Researcher: The target is a DUF937 domain-containing protein from Litoribacter ruber, possibly just one domain of it: MIYKLIQQVSPELLGKFTSQFGLNADQAGKAVETTKESLQGSVVSEFTKGNVDGLLSVLNKGSGAAGNTVFANMANNLTGDYVKKLGLPDGIAEQMTGFALPFILNKFTGQTGGKVDKADLTKLLGGAAMGSVKDKVGGFLKGFGK

The starting binder is an antibody Fv, numbered sequentially along each chain: VH: QVQLQQPGTDLVKPGASVKLSCKASGYTFTNNFMHWVKQRPGQGLEWIGNINPYTDAANQNEKFKNKATLTVDKSSSTAYMHLSSLTSEDSAVYYCAIYYRKNAYWGQGTTLTVSS VL: DIVMTQSQKFMSTSVGDRVSVTCKASQNDRSRVAWYQQKPGQSPKALIYSNSNRASGVPDRFTGSGSGTDFTLTISDVQSEDLTEYFCEQVLNLPFTFGGGTKLEIK

How does it sit?

Modeller: The VH loops cover target residues Q20 to G22 and P89 to Q95, with VH F33 against F21, I92 and Q95. VL reaches Q20 and the helix bearing G98, F99 and N106. All structures and outcomes here come from computation, not from measurement. Each step is compared with the parent, the best design so far.

Researcher: What does VH Y100->R do in CDR-H3?

Modeller: Predicted affinity increases. The tyrosine hydrogen-bonds to target D90 and rests on G91, whereas arginine forms a salt bridge with D90. Pairing opposite charges probably outweighs the lost packing. This becomes the parent.

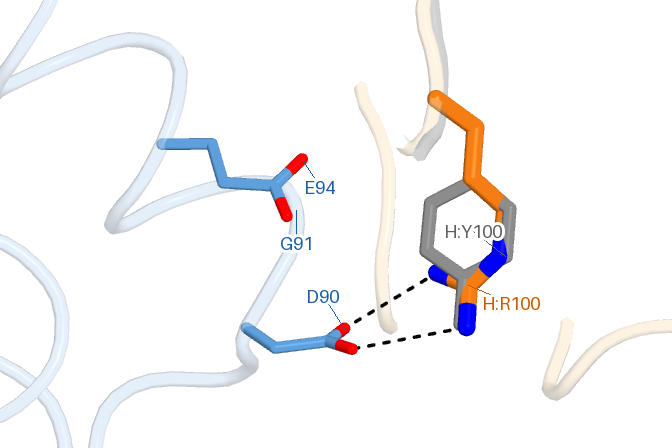
VH Y100->R near target D90, G91 and E94, with the old side chain gray, the new one orange and target residues blue. Each close-up shows one of several predicted models, with close polar atoms joined by dashes; the text follows the consensus of the predictions, so the two can differ.

Researcher: And VH F33->Y, in CDR-H1?

Modeller: Predicted affinity decreases sharply. The ring still meets target F21, I92 and Q95 and adds a hydrogen bond to the F21 backbone, but VH N52 loses I92, and VL contacts with P102 and T109 disappear. Accommodating the hydroxyl may shift the surrounding interface.

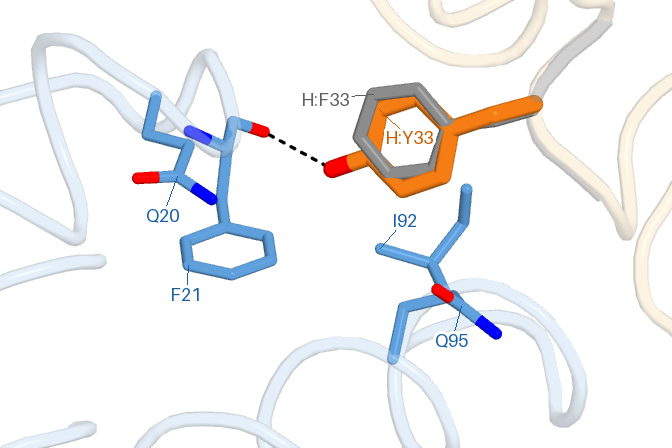
VH F33->Y with target Q20, F21, I92 and Q95.

Researcher: What about its neighbor, VH N32->G?

Modeller: That decreases predicted affinity. The asparagine only grazes target G91 and I92, but with glycine there, VH N31 trades its backbone-to-backbone bonds with those residues for other contacts. N32 may help hold the loop's shape, which flexible glycine would relax.

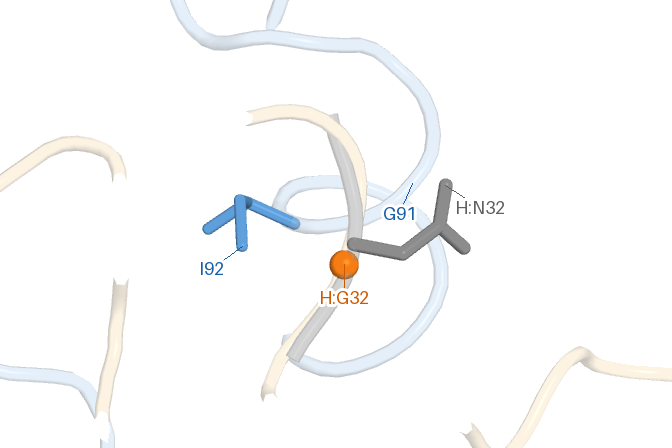
VH N32->G beside target G91 and I92.

Researcher: How does VH N31->D fare?

Modeller: There is a decrease in predicted affinity. Packing on target P89 and the backbone bonds survive, but the hydrogen bond to D90 goes. Aspartate lacks asparagine's donor group and probably repels that acidic residue.

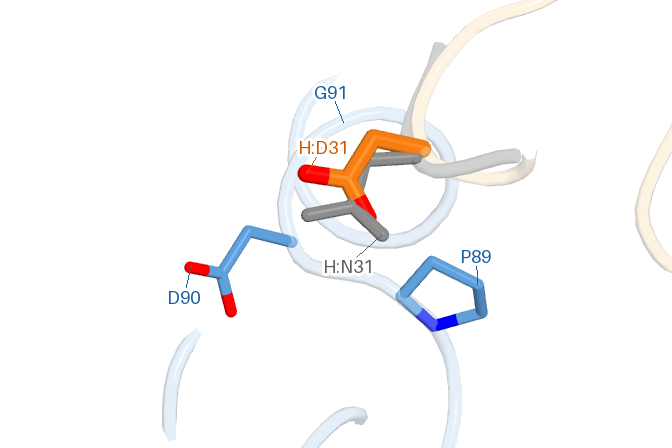
VH N31->D with target P89, D90 and G91.

Researcher: In CDR-H2, what comes of VH Y54->W?

Modeller: Predicted affinity increases. Tyrosine covers target P89, while tryptophan spans both L88 and P89. The broader ring likely buries more of this nonpolar loop, and the edit is carried forward.

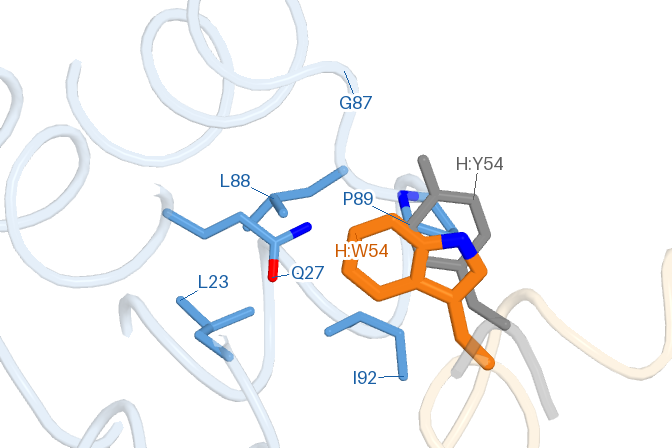
VH Y54->W among target L23, Q27, G87, L88, P89 and I92.

Researcher: Back in CDR-H1, what about VH N31->I?

Modeller: It brings a large decrease in predicted affinity. Like aspartate, isoleucine keeps the backbone bonds and the P89 contact but loses the hydrogen bond to target D90. Both results suggest that this position needs a side-chain donor.

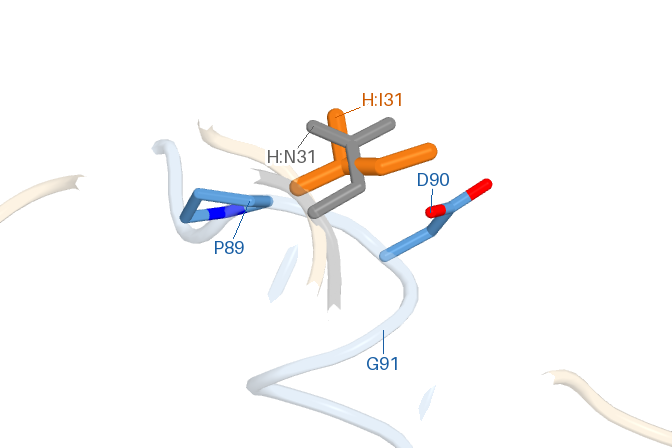
VH N31->I with target P89, D90 and G91.

Researcher: What happens with VL R30->F in CDR-L1?

Modeller: Predicted affinity is essentially unchanged, so the parent stays. Either residue lies against target N106 and bonds to S63 through its own backbone, so the positive charge seems dispensable.

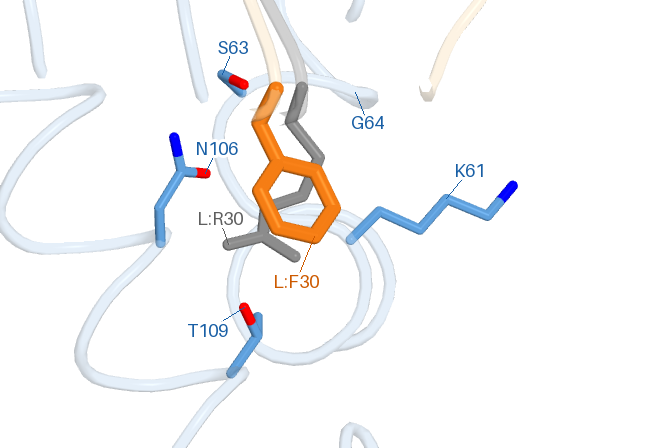
VL R30->F near target S63, N106 and T109.

Researcher: And VH N52->D + VH T55->I together?

Modeller: Predicted affinity decreases steeply. In the parent, both residues hydrogen-bond to the target's F21 backbone, with N52 touching I92 and T55 touching G22. The variant's placement is too uncertain to read contacts from. Losing both donors could explain the result, but the edits cannot be judged separately.

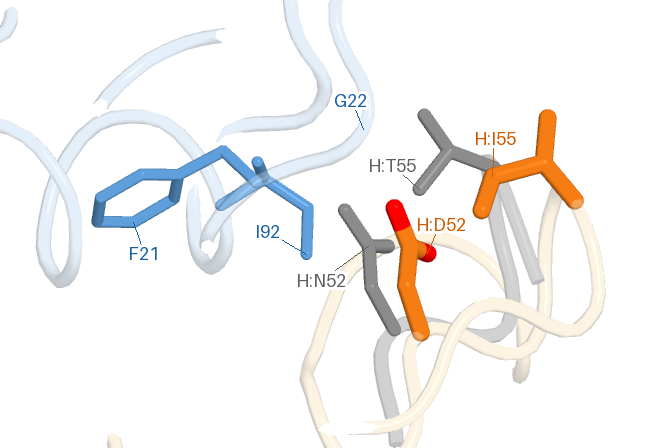
VH N52->D + VH T55->I, laid onto the parent's pose, with target F21, G22 and I92.

Researcher: What about VH F33->L + VL F96->T?

Modeller: The pair decreases predicted affinity. Leucine keeps target F21 and I92 but misses Q95. VL F96, in CDR-L3, only brushes Q95, and threonine makes no consistent contact. CDR-H2 contacts also rearrange. The smaller side chains may underfill the interface, though neither can be blamed alone.

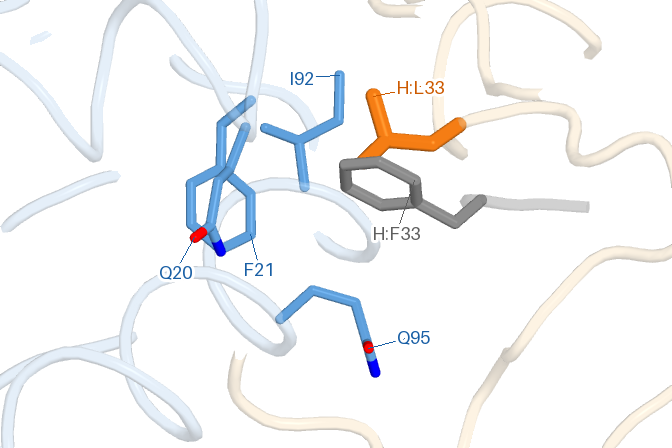
VH F33->L with target Q20, F21, I92 and Q95.

Researcher: How does the CDR-L1 edit VL R32->E turn out?

Modeller: Predicted affinity decreases. Arginine lies against target G98 and P102 and hydrogen-bonds to the G98 backbone, while glutamate keeps only P102. Elsewhere, VH R101 loses its salt bridge to D90 as VH R100 gains one to E94. A carboxylate may be costly to bury against this largely nonpolar patch.

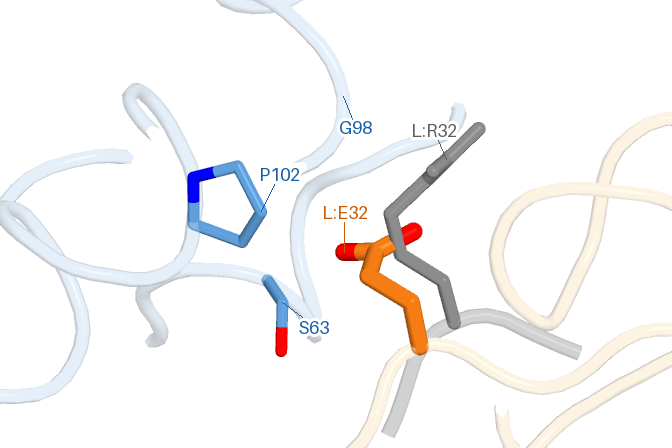
VL R32->E with target S63, G98 and P102.

Researcher: In CDR-L2, what does VL S52->Y do?

Modeller: Predicted affinity holds about level. Serine scarcely reaches target G67, whereas tyrosine rests on G64 and A66 and bonds to the G64 backbone. The contacts don't explain why this brings no gain, and the edit is dropped.

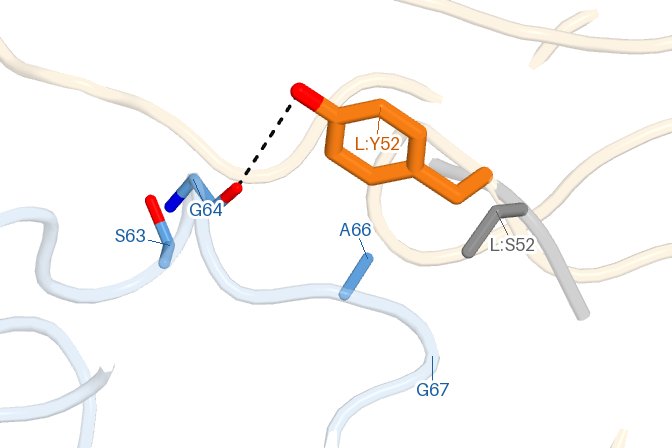
VL S52->Y near target S63, G64, A66 and G67.

Researcher: And next door, VL N53->G?

Modeller: It leaves predicted affinity about the same. Faint contacts with target A66 and G67 vanish, while VL S52 picks up a bond to the G67 backbone. The asparagine seems to contribute little, and the parent stands.

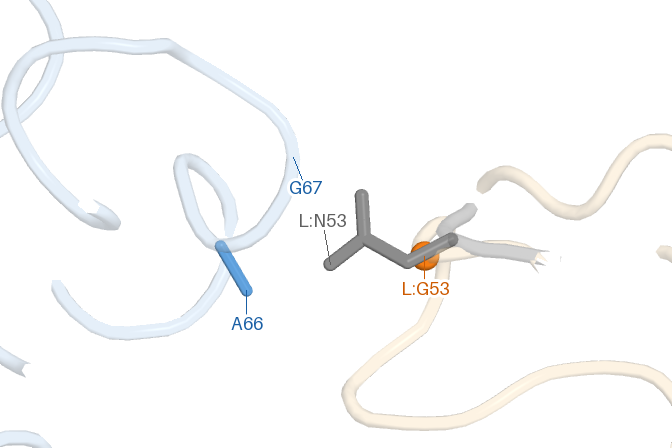
VL N53->G beside target A66 and G67.

Researcher: What about VH W54->T?

Modeller: Predicted affinity decreases greatly. Tryptophan covers target L88 and P89, and with threonine the complex has no reliable placement. Tryptophan ranks above tyrosine here and threonine far below tryptophan, which suggests that a broad ring anchors this loop.

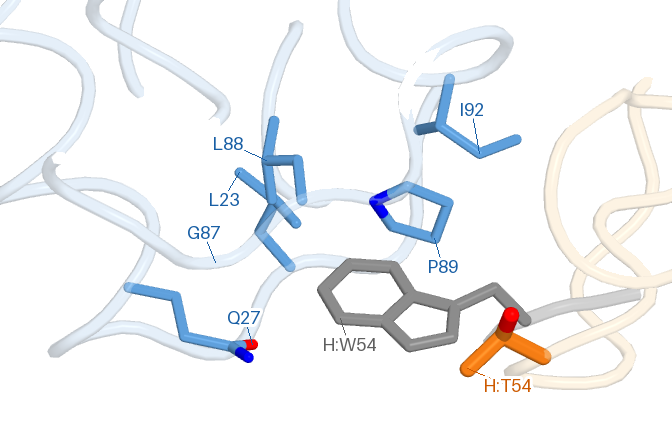
VH W54->T, laid onto the parent's pose, with target L23, L88, P89 and I92.

Researcher: How does VH T55->N + VL S52->A do?

Modeller: Together they increase predicted affinity. Threonine bonds to the target's F21 backbone, while asparagine bonds to those of both F21 and G22 and still rests on G22. VL A52, like serine, only skims G67. The added bond is a plausible cause, but this step doesn't isolate it. Both edits join the parent.

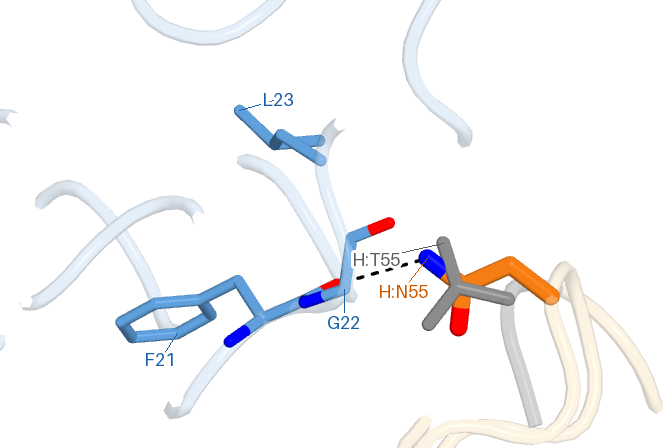
VH T55->N with target F21, G22 and L23.

Researcher: What does VL R32->V give?

Modeller: An increase in predicted affinity. Valine gives up arginine's contacts with target G98, keeps P102 and adds A66. Meanwhile VH H35 gains a hydrogen bond to Q95, and VH K102 bonds to N76 and E94. Glutamate also loses G98 but fares worse, so a compact nonpolar side chain probably suits this patch better than either charged one. Valine is kept.

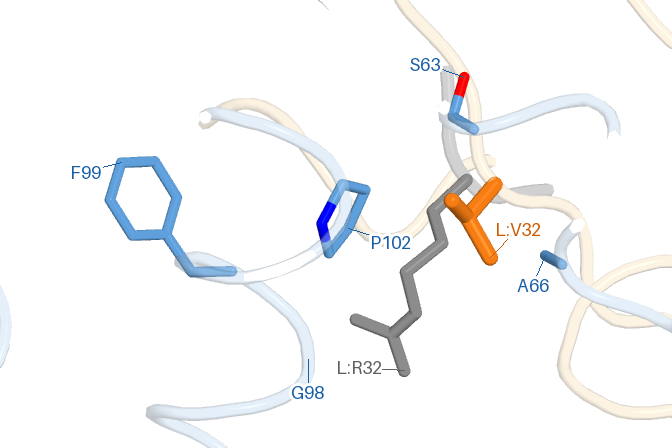
VL R32->V among target S63, A66, G98, F99 and P102.

Researcher: And VH N59->T + VH R100->N?

Modeller: Predicted affinity decreases by a wide margin. N59, in CDR-H2, touches target Q20 and bonds to its backbone, whereas threonine bonds to the S19 backbone instead. N100 loses the D90 salt bridge and hardly reaches E94, and VH R101 loses its bridge too. The missing charge pairs probably matter, though the two edits' shares are unknown.

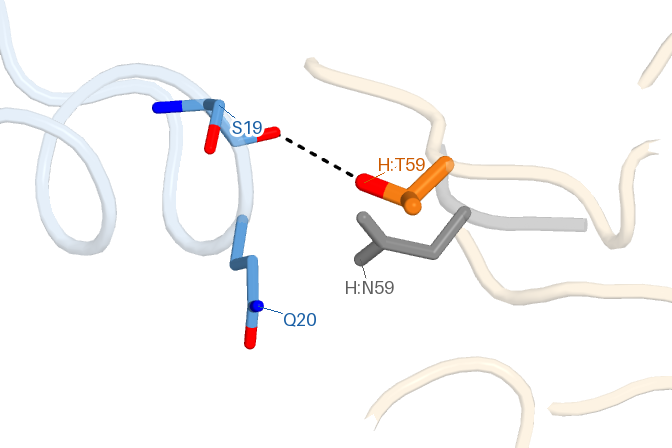
VH N59->T with target S19 and Q20.

Researcher: Which design comes out best overall?

Modeller: The one carrying VH Y54->W + VH T55->N + VH Y100->R + VL R32->V + VL S52->A: VH: QVQLQQPGTDLVKPGASVKLSCKASGYTFTNNFMHWVKQRPGQGLEWIGNINPWNDAANQNEKFKNKATLTVDKSSSTAYMHLSSLTSEDSAVYYCAIYRRKNAYWGQGTTLTVSS VL: DIVMTQSQKFMSTSVGDRVSVTCKASQNDRSVVAWYQQKPGQSPKALIYSNANRASGVPDRFTGSGSGTDFTLTISDVQSEDLTEYFCEQVLNLPFTFGGGTKLEIK

Its predicted affinity is far above the starting design's, and its interface is modelled with confidence.

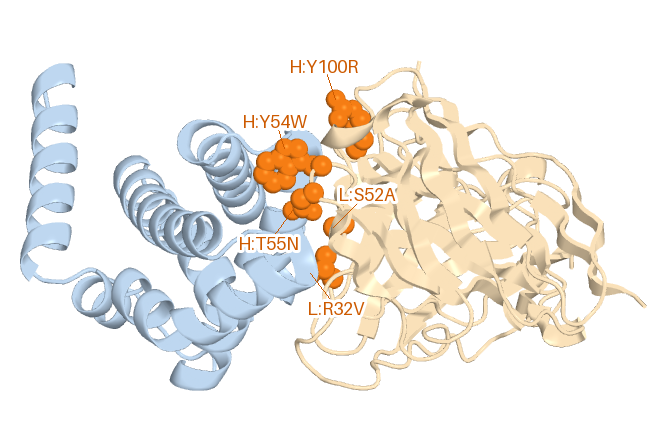
The whole final complex, target pale blue and binder pale orange, with side chains that differ from the start as orange spheres.

Researcher: So what does this target want from a binder?

Modeller: The predictions favor positive charge and hydrogen-bond donors around target D90, supplied by VH R100, R101 and N31. They favor a broad aromatic at VH 54 over L88 and P89, and phenylalanine at VH 33 against F21, I92 and Q95. Neutral polar residues at VH 52, 55 and 59 appear to suit the target's backbone from Q20 to G22, although edits there come only in pairs. VL 32 does best with a small nonpolar side chain against A66 and P102, while VL 30, 52 and 53 seem tolerant.

They disfavor an acid at VH 31 or VL 32, isoleucine at VH 31, glycine at VH 32, an added hydroxyl at VH 33 and a small residue at VH 54. An extra hydrogen bond is no guarantee of higher predicted affinity, especially when other contacts are lost with it.